Nanobody design against a VOC domain-containing protein

The nanobody covered a surface built from helices, neighbouring loops and parts of strands, where hydrophobic side chains lay among acidic and basic ones. That surface belonged to a VOC domain-containing protein from a mine drainage metagenome, and the sequence used may be one domain of it. All structures and binding outcomes here were computational estimates, and none was measured.

Target sequence: MNATSAMTLTRLVLGVSDIEISERFYRDVLGLPTQRSGDTVTVRWPAFTLELHERPPSDRGKFSFGFQVGAAADVDLWAQRLRAARADIVSGPATHGSSRSLFCVDPDNYEIEIFFAG

Starting nanobody: EVQLQASGGGFVQPGGSLRLSCAASGSTRNLNVVGWFRQAPGKEREFVSAIYVRYMDDSYYADSVKGRFTISRDNSKNTVYLQMNSLRAEDTATYYCAPYNRSRGRPAADYWGQGTQVTVSS

A model of the two together, with the target as the first chain:
């Protein structure tokens, strides 16, 4: 067994400027099952946790994280939902080969991909 | 960086009405909530009302203004309004608008825009 096969990425922690607004975005716009505890919002999947902590977002290079959907048409439905919520879509929806994706931003301008892998 | 400019203040008799405007310019990407605050001479600045300008349509009011003030927005003009009805002498203050941090109950940015004076006197 090598060390690379023993490691699994299971957690992402982000600093957010206003935890209430972030909670509403992830819960109400993205429809995710958030759990709020003080200045922390957590979203849990069986193998991965997203944590948002109220603190100044740090200076950083560009990065993104993504939410996979089950069909290319679902990306377009998410675009409609994001627009109705007045969220900013910064790229797409667009097709690349058999995949389809869009990029939007959260309240602190963290980039989020919503994609169908094809 | 976003800049918020308050305007529309003036002199009005008790029971009268005024509508304040808060115009946003510059980078509005981080502008999620706009709050109205007021400061009377010799008093601390206090929260009046707030409205979400992205994601949701919720609005909030201090108890002292509920039922008399209405906050609204026109996103096509990047402007938030505060309609003040049934004005009282105790509403006399300089009114400010600012990006608002809802979880901390205070302005979210270092930059204070200019205020607009509201004077309610018989």
């Amino acid at each position: 067994m090598n060390a690379t096969s023993a490691m699994t990425l299971t957690r992402l922690v982000l600093g957010v400027s206003d935890i209430e607004i972030s909670e509403r975005f992830y819960r109400d716009v993205l429809g995710l099952p958030t759990q709020r505890s003080g200045d922390t919002v957590t979203v849990r999947w069986p193998a991965f946790t997203l944590e948002l902590h109220e603190r100044p977002p740090s200076d950083r290079g560009k990065f993104s994280f993504g939410f996979q959907v089950g069909a290319a048409a679902d990306v377009d439905l998410w675009a409609q939902r994001l627009r109705a919520a007045r969220a900013d879509i910064v790229s797409g929806p667009a097709t690349h080969g058999s995949s389809r994706s869009l990029f939007c931003v959260d309240p602190d301008n963290y980039e989020i991909e919503i994609f169908f892998a094809g | 960086e976003v800049q918020l400019q308050a305007s529309g203040g003036g002199f009005v008799q008790p029971g009268g009405s005024l509508r304040l405007s808060c115009a946003a310019s510059g980078s509005t990407r981080n502008l999620n909530v706009v709050g109205w605050f007021r400061q009377a001479p010799g008093k601390e600045r206090e929260f009046v009302s707030a409205i979400y300008v992205r994601y949701m349509d919720d609005s909030y009011y201090a108890d002292s203004v509920k039922g008399r003030f209405t906050i609204s927005r026109d996103n096509s003009k990047n402007t938030v309004y505060l309609q003040m009805n049934s004005l009282r002498a105790e509403d006399t203050a300089t009114y400010y608008c600012a990006p608002y941090n809802r979880s901390r109950g205070r302005p979210a940015a270092d930059y204070w825009g200019q205020g607009t004076q509201v004077t309610v006197s018989s």

Numbering runs sequentially along each chain and follows no antibody scheme. Mutations were always in the nanobody, and each design was made from, and compared with, the best one so far, called the parent.

In the starting model, CDR1 lay against the target's I21, P107 and N109. CDR2 set Y55 among the target's I21, F25, V29, A87 and P107, and formed salt bridges to its R24, R86 and D88. CDR3 met the target's acidic D18, E20 and E54.

With Y52F in CDR2 and S103A in CDR3, interaction with the target was predicted to be less favourable. Y52 had packed on the target's I21 and R24 and hydrogen-bonded to R24, while S103 had bonded to the target's E54 and, through its backbone, D18. Each mutation removed a hydroxyl, which may have cost polar contacts, but the variant could not be placed reliably.

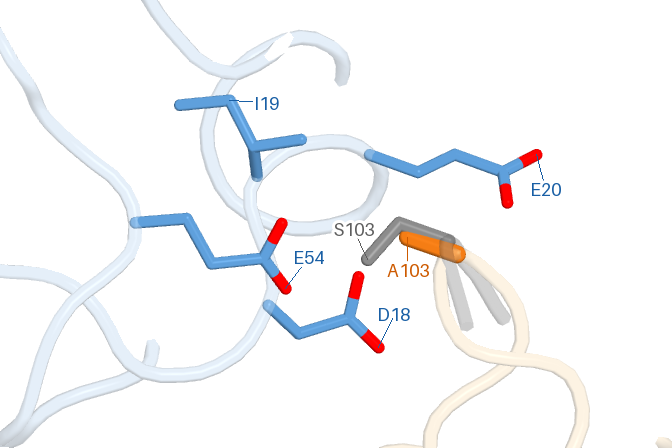
S103A near the target's D18, E20 and E54, with the old side chain gray, the new one orange and target residues blue. Here and below, any dashes link polar atoms that lie close in one sampled model; the description keeps to bonds found in a majority of the models.

With R54V in CDR2 and S103K, predicted engagement of the target waned. Valine could not keep the salt bridge from R54 to the target's D88, although lysine was a reasonable charge match for the acidic surroundings of position 103. The pose was uncertain, and the two effects could not be separated.

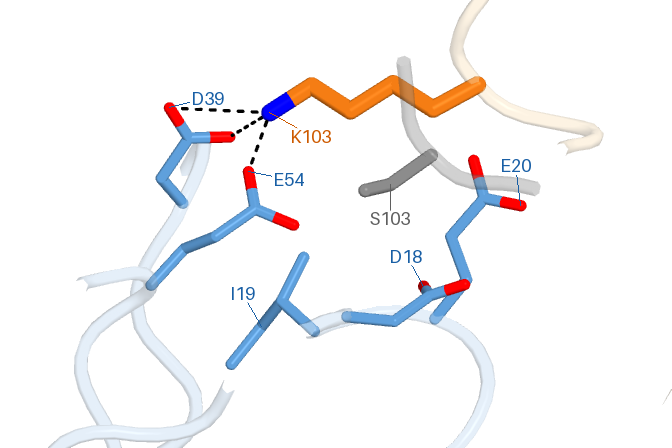
S103K near the target's D18, E20, D39 and E54.

Introducing D57T in CDR2 and R102Y in CDR3 lowered predicted binding. D57 had paired with the target's R86, and R102 with its E20. Neutral replacements could preserve neither salt bridge, a plausible cost, though no dependable model of the complex emerged.

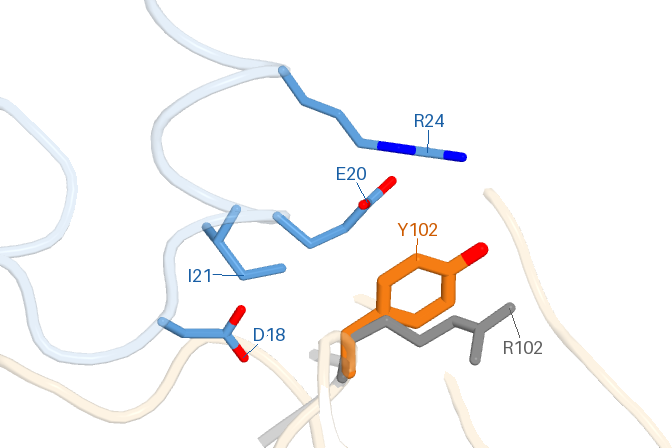
R102Y beside the target's D18, E20, I21 and R24.

By the model's reckoning, N32L in CDR1 together with S103H made a weaker binder than the parent. N32 had rested on the target's I21 and hydrogen-bonded to the backbone of its P107. Leucine could offer only packing, and histidine put a ring where serine had bonded to the target's E54. How either sat remained unresolved.

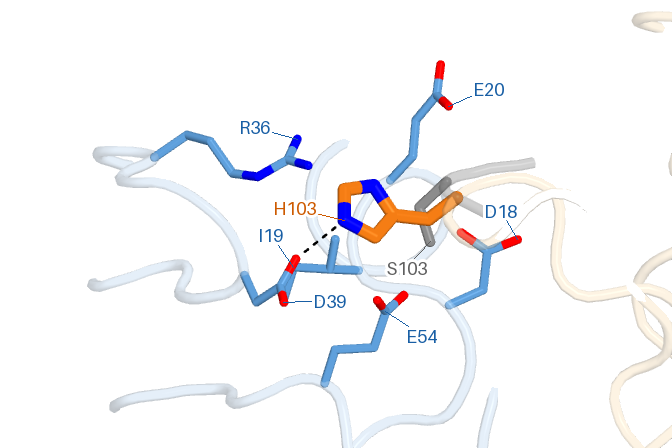
S103H among the target's D18, E20, R36, D39 and E54.

The design carrying Y52W and, in CDR3, N101D was expected to bind more weakly than the parent. Tryptophan added bulk against the target's I21 and R24. N101 had touched the target's D18 and bonded to the backbone of its S17, so aspartate brought a negative charge to an acidic area. Without a trustworthy pose, neither could be singled out.

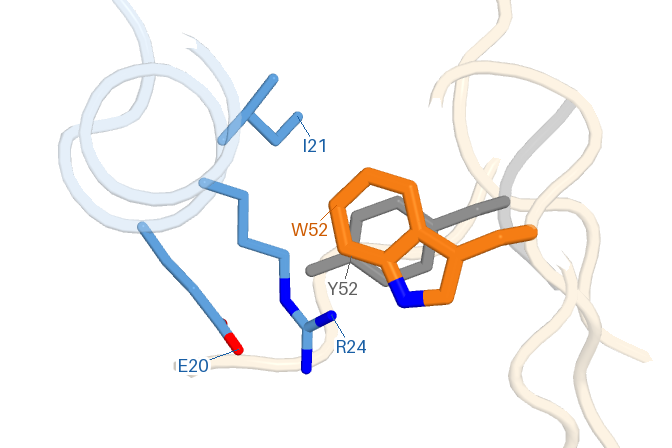
Y52W beside the target's E20, I21 and R24.

With N32H, R54K and S103K, the modelled interaction became more favourable, and this design became the parent. H32 gave up the hydrogen bond to the target's P107 but packed on both P107 and I21, while K54 kept the salt bridge to its D88. K103 replaced serine's hydrogen bonds with salt bridges to the target's D39 and E54, despite the like charge of R36 nearby.

Elsewhere, Y52 gained a hydrogen bond to the target's E20, the V53 backbone bonded to its R86, and M56 shifted from its R24 to D28. CDR3 lost the bonds from N101 and R102 to the target's S17 and D18. S103K had earlier fared worse alongside R54V, which suggested that its partners mattered, perhaps especially a positive charge at binder position 54.

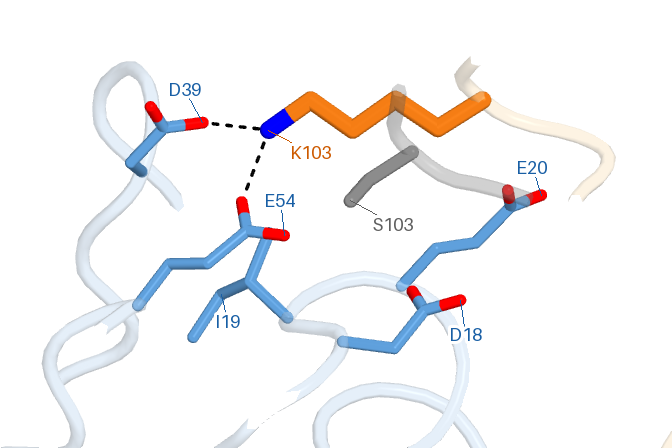
S103K with the target's D18, E20, D39 and E54.

With D58I in CDR2, R102N and K103P, predicted engagement fell sharply. The mutations removed the charges that had paired D58 with the target's R24, R102 with its E20, and K103 with its D39 and E54. Proline would also constrain the CDR3 backbone. No reliable pose was found, but so much lost charge pairing was a likely cause.

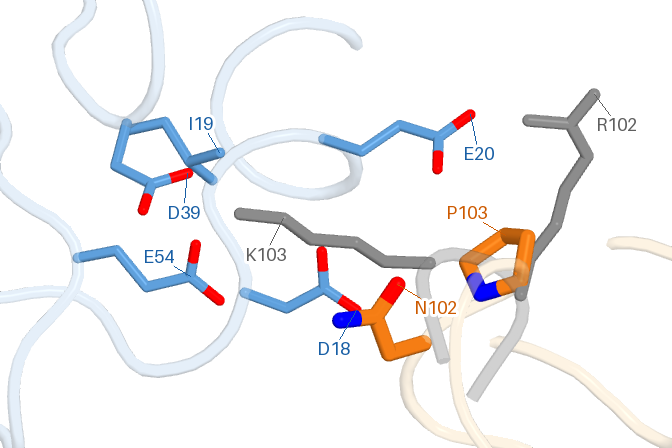
K103P and R102N, laid onto the parent's pose, near the target's D18, E20, D39 and E54.

Introducing V33I in CDR1 and M56G in CDR2 raised predicted binding, and both were carried forward. V33 had only grazed the target's I21 in the parent, whereas the larger isoleucine packed against it. Glycine gave up methionine's contact with the target's D28 and just brushed R24. Next to it, K54 gained packing on the target's R86 and Y55 a backbone hydrogen bond to its R24, so a more flexible loop may have seated better. N30 lost its bond to the target's N109, while framework R73 no longer lay close to the like-charged R86 of the target.

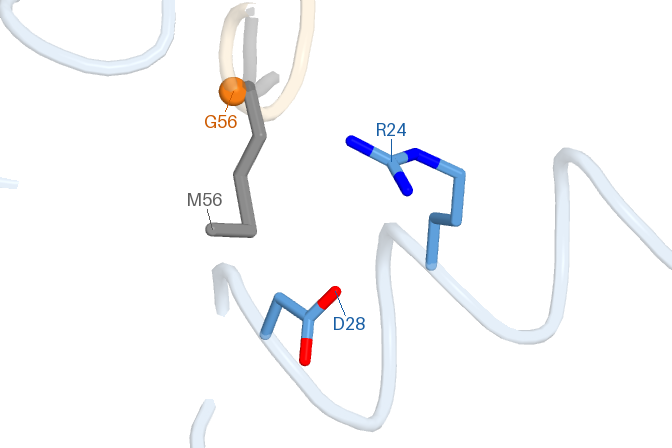
M56G beside the target's R24 and D28.

The CDR2 combination Y52T, Y55F and D57E was reckoned a far weaker binder than the parent. Threonine lost the packing of Y52 on the target's I21 and scarcely reached R24. F55 still occupied the hydrophobic patch but lacked the backbone hydrogen bonds of Y55 to the target's R24 and A85. E57 made no lasting contact, where D57 had made little. N30 regained its bond to the target's N109, but this apparently could not offset a looser CDR2.

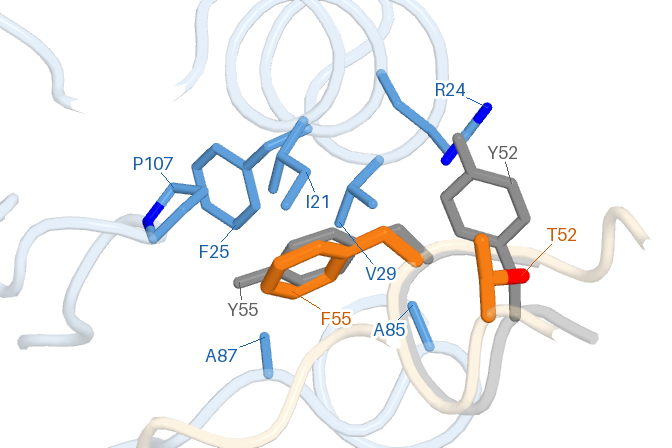
Y55F and Y52T with the target's I21, R24, F25, V29, A85, A87 and P107.

The design with R29W in CDR1 and Y55W was predicted to bind much more weakly. The binder's R29 had by now formed a salt bridge with the target's D88, which tryptophan could not make. At position 55, the larger ring may have fitted poorly among the target's I21, F25, V29, A87 and P107. The placement was too uncertain to confirm either idea.

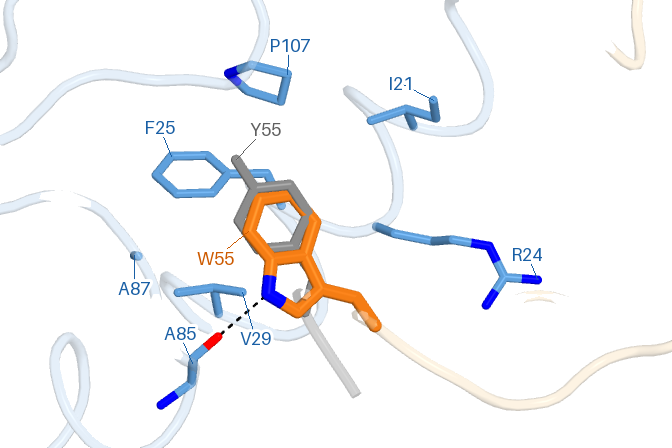
Y55W with the target's I21, F25, V29, A87 and P107.

With N30L in CDR1 and Y55R, interaction with the target was strongly disfavoured in the prediction. N30 had only lightly touched the target's P107 and N109, while Y55 was extensively packed. Arginine would bring a positive charge into that hydrophobic patch, beside the target's own R24. This made it the likelier cause, although the model did not settle on a pose.

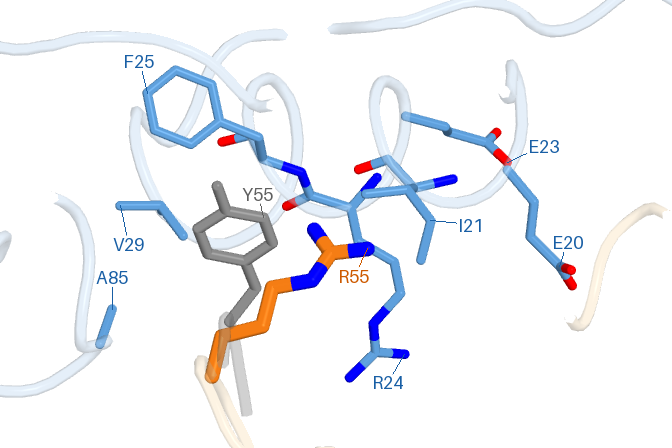
Y55R, laid onto the parent's pose, near the target's I21, R24, F25 and V29.

With I33V, K54P and D58T, computed engagement dropped steeply. Valine reversed the earlier gain in bulk against the target's I21. Proline removed the side chain that had packed on the target's R86 and paired with D88, and threonine removed the charge facing its R24. The complex was not modelled convincingly, but losing salt bridges on both sides of Y55 could explain the result.

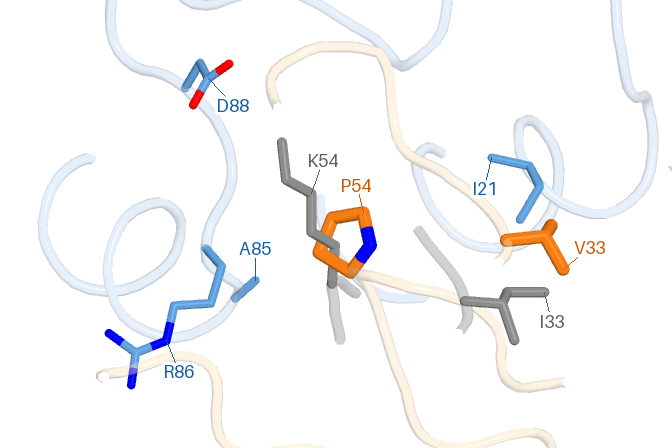
K54P and I33V with the target's I21, A85, R86 and D88.

Introducing R29M, Y52T and G56D greatly lowered predicted binding. M29 packed on the target's D88 and V105 in place of arginine's salt bridge. T52 made no sustained contact, and I33 also came away from the target's I21. D56 gained a salt bridge to the target's R24 and a backbone bond to its R86, and N30 bonded to its N109, yet these additions seemingly could not replace what had gone.

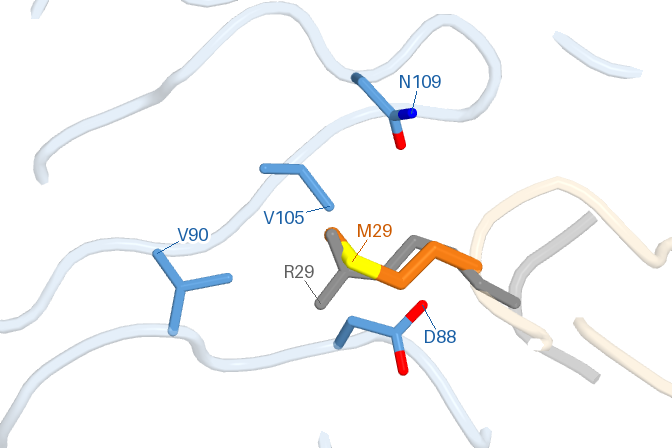
R29M with the target's D88, V90, V105 and N109.

By the model's estimate, Y100F and N101D in CDR3 made a stronger binder, which became the parent. Position 100 had no stable target contact before or after, and D101 lost asparagine's faint touch on the target's D18. Elsewhere, hydrogen bonds appeared from N30 to the target's N109, from Y52 to its R24, and from the backbone of framework N75 to its R86. Y52 stopped packing on the target's I21, and K103 lost its salt bridge to D39.

The mutated residues' own contacts did not explain the gain, which may have come from a change in loop shape. N101D had also appeared in a weaker design with Y52W, so it could not be credited alone.

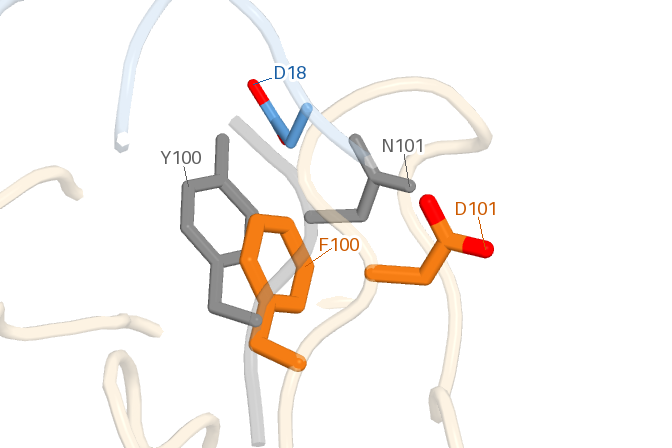
N101D and Y100F with the target's D18.

The design carrying Y52P and D58Y was expected to bind far more weakly than this parent. Y52 and D58 had both held the target's R24. Proline made no persistent contact, and Y58 packed on and hydrogen-bonded to R24 without the salt bridge. K103 also lost a bond to the backbone of the target's S17. Moving the aromatic ring from position 52 to 58 apparently did not substitute for the original pair.

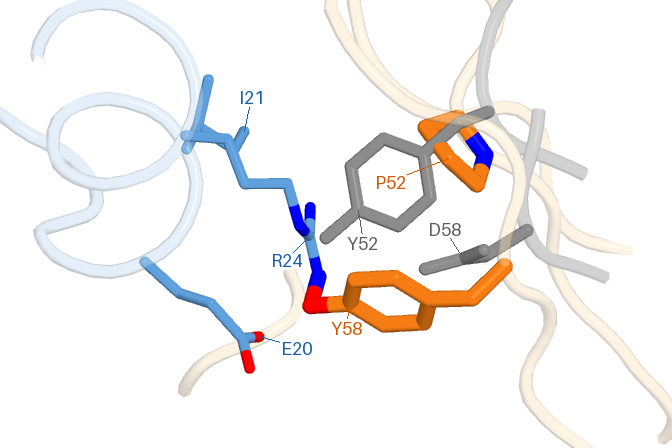
D58Y and Y52P beside the target's E20, I21 and R24.

With R29S and D58I, the predicted interaction was much less favourable. In this parent, the binder's R29 lay across the target's D88 and V105 and hydrogen-bonded to N109, whereas serine hardly reached D88. I58 kept packing on the target's R24 but lost the salt bridge. The bonds from Y52, N75 and K103 to the target's R24, R86 and S17, respectively, also disappeared, suggesting a broader loosening.

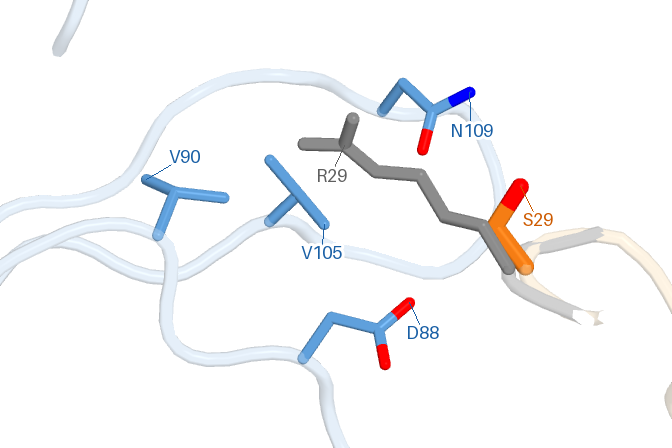
R29S with the target's D88, V90, V105 and N109.

With N30F and I33Y, modelled engagement weakened greatly. Phenylalanine could not reproduce the hydrogen bond from N30 to the target's N109, and tyrosine was much larger than I33, now only in light contact with the target's I21. The rings may have crowded CDR1, though there was no credible pose to check.

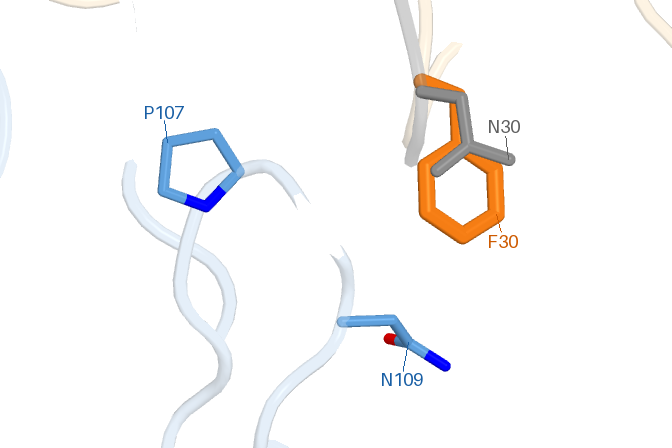
N30F beside the target's P107 and N109.

Introducing Y55G and D58T sharply lowered predicted binding. Glycine removed the ring that had filled the target's hydrophobic patch, and threonine again removed the charge paired with its R24. The variant's position was indeterminate, consistent with CDR2 losing its main hold.

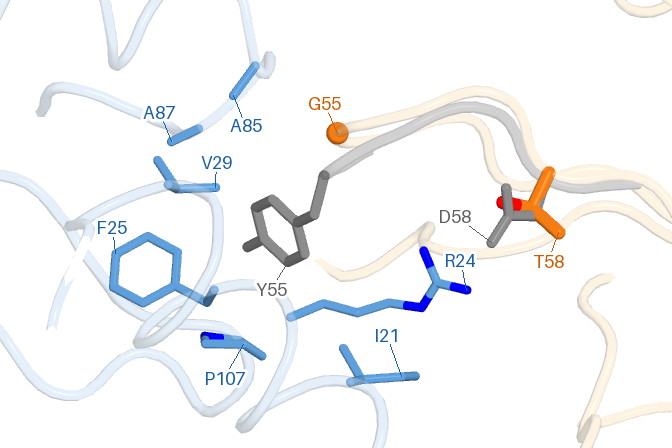
Y55G and D58T, laid onto the parent's pose, with the target's I21, R24, F25, V29, A87 and P107.

The best design overall carried N32H, V33I, R54K, M56G, Y100F, N101D and S103K. It was predicted to bind far better than the start, and its interface was modelled with confidence.

Final nanobody: EVQLQASGGGFVQPGGSLRLSCAASGSTRNLHIVGWFRQAPGKEREFVSAIYVKYGDDSYYADSVKGRFTISRDNSKNTVYLQMNSLRAEDTATYYCAPFDRKRGRPAADYWGQGTQVTVSS

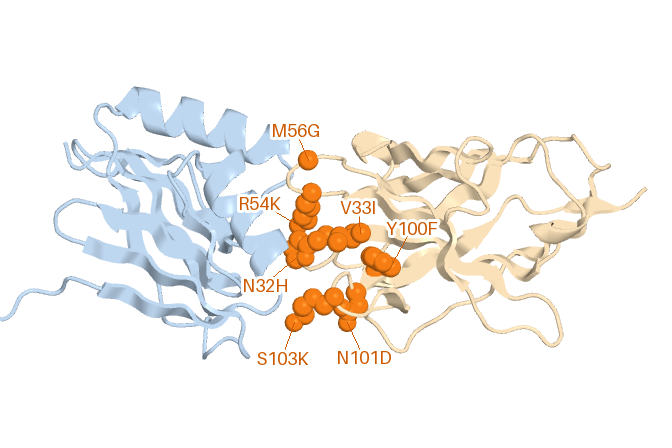
The final complex, with the target pale blue, the binder pale orange and side chains that differ from the start as orange spheres.

The predictions favoured a binder centred on Y55, with its ring among the target's I21, F25, V29, A87 and P107 and its backbone bonded to A85. Beside it, the target's R24 was best served by tyrosine at binder position 52 and aspartate at 58. Every design that replaced Y52, Y55 or D58 fared worse, although each also carried other mutations.

Around that centre, the predictions favoured positive charge at binder position 54 for the target's D88, at 102 for its D18 and E20, and at 103 for its E54. In CDR1 they favoured a long arginine at 29 reaching the target's D88, V105 and N109, asparagine at 30 bonding to N109, and moderate bulk at 32 and 33 near its I21 and P107. Glycine suited position 56, and the V53 backbone and framework N75 and N78 supplied hydrogen bonds to the target's R86. The changes to avoid, on this computed evidence, were neutralising the charges at 54, 58, 102 and 103, putting proline into the contact loops, adding large aromatics at 29, 30 or 33, and shrinking, enlarging or charging the side chain at 55.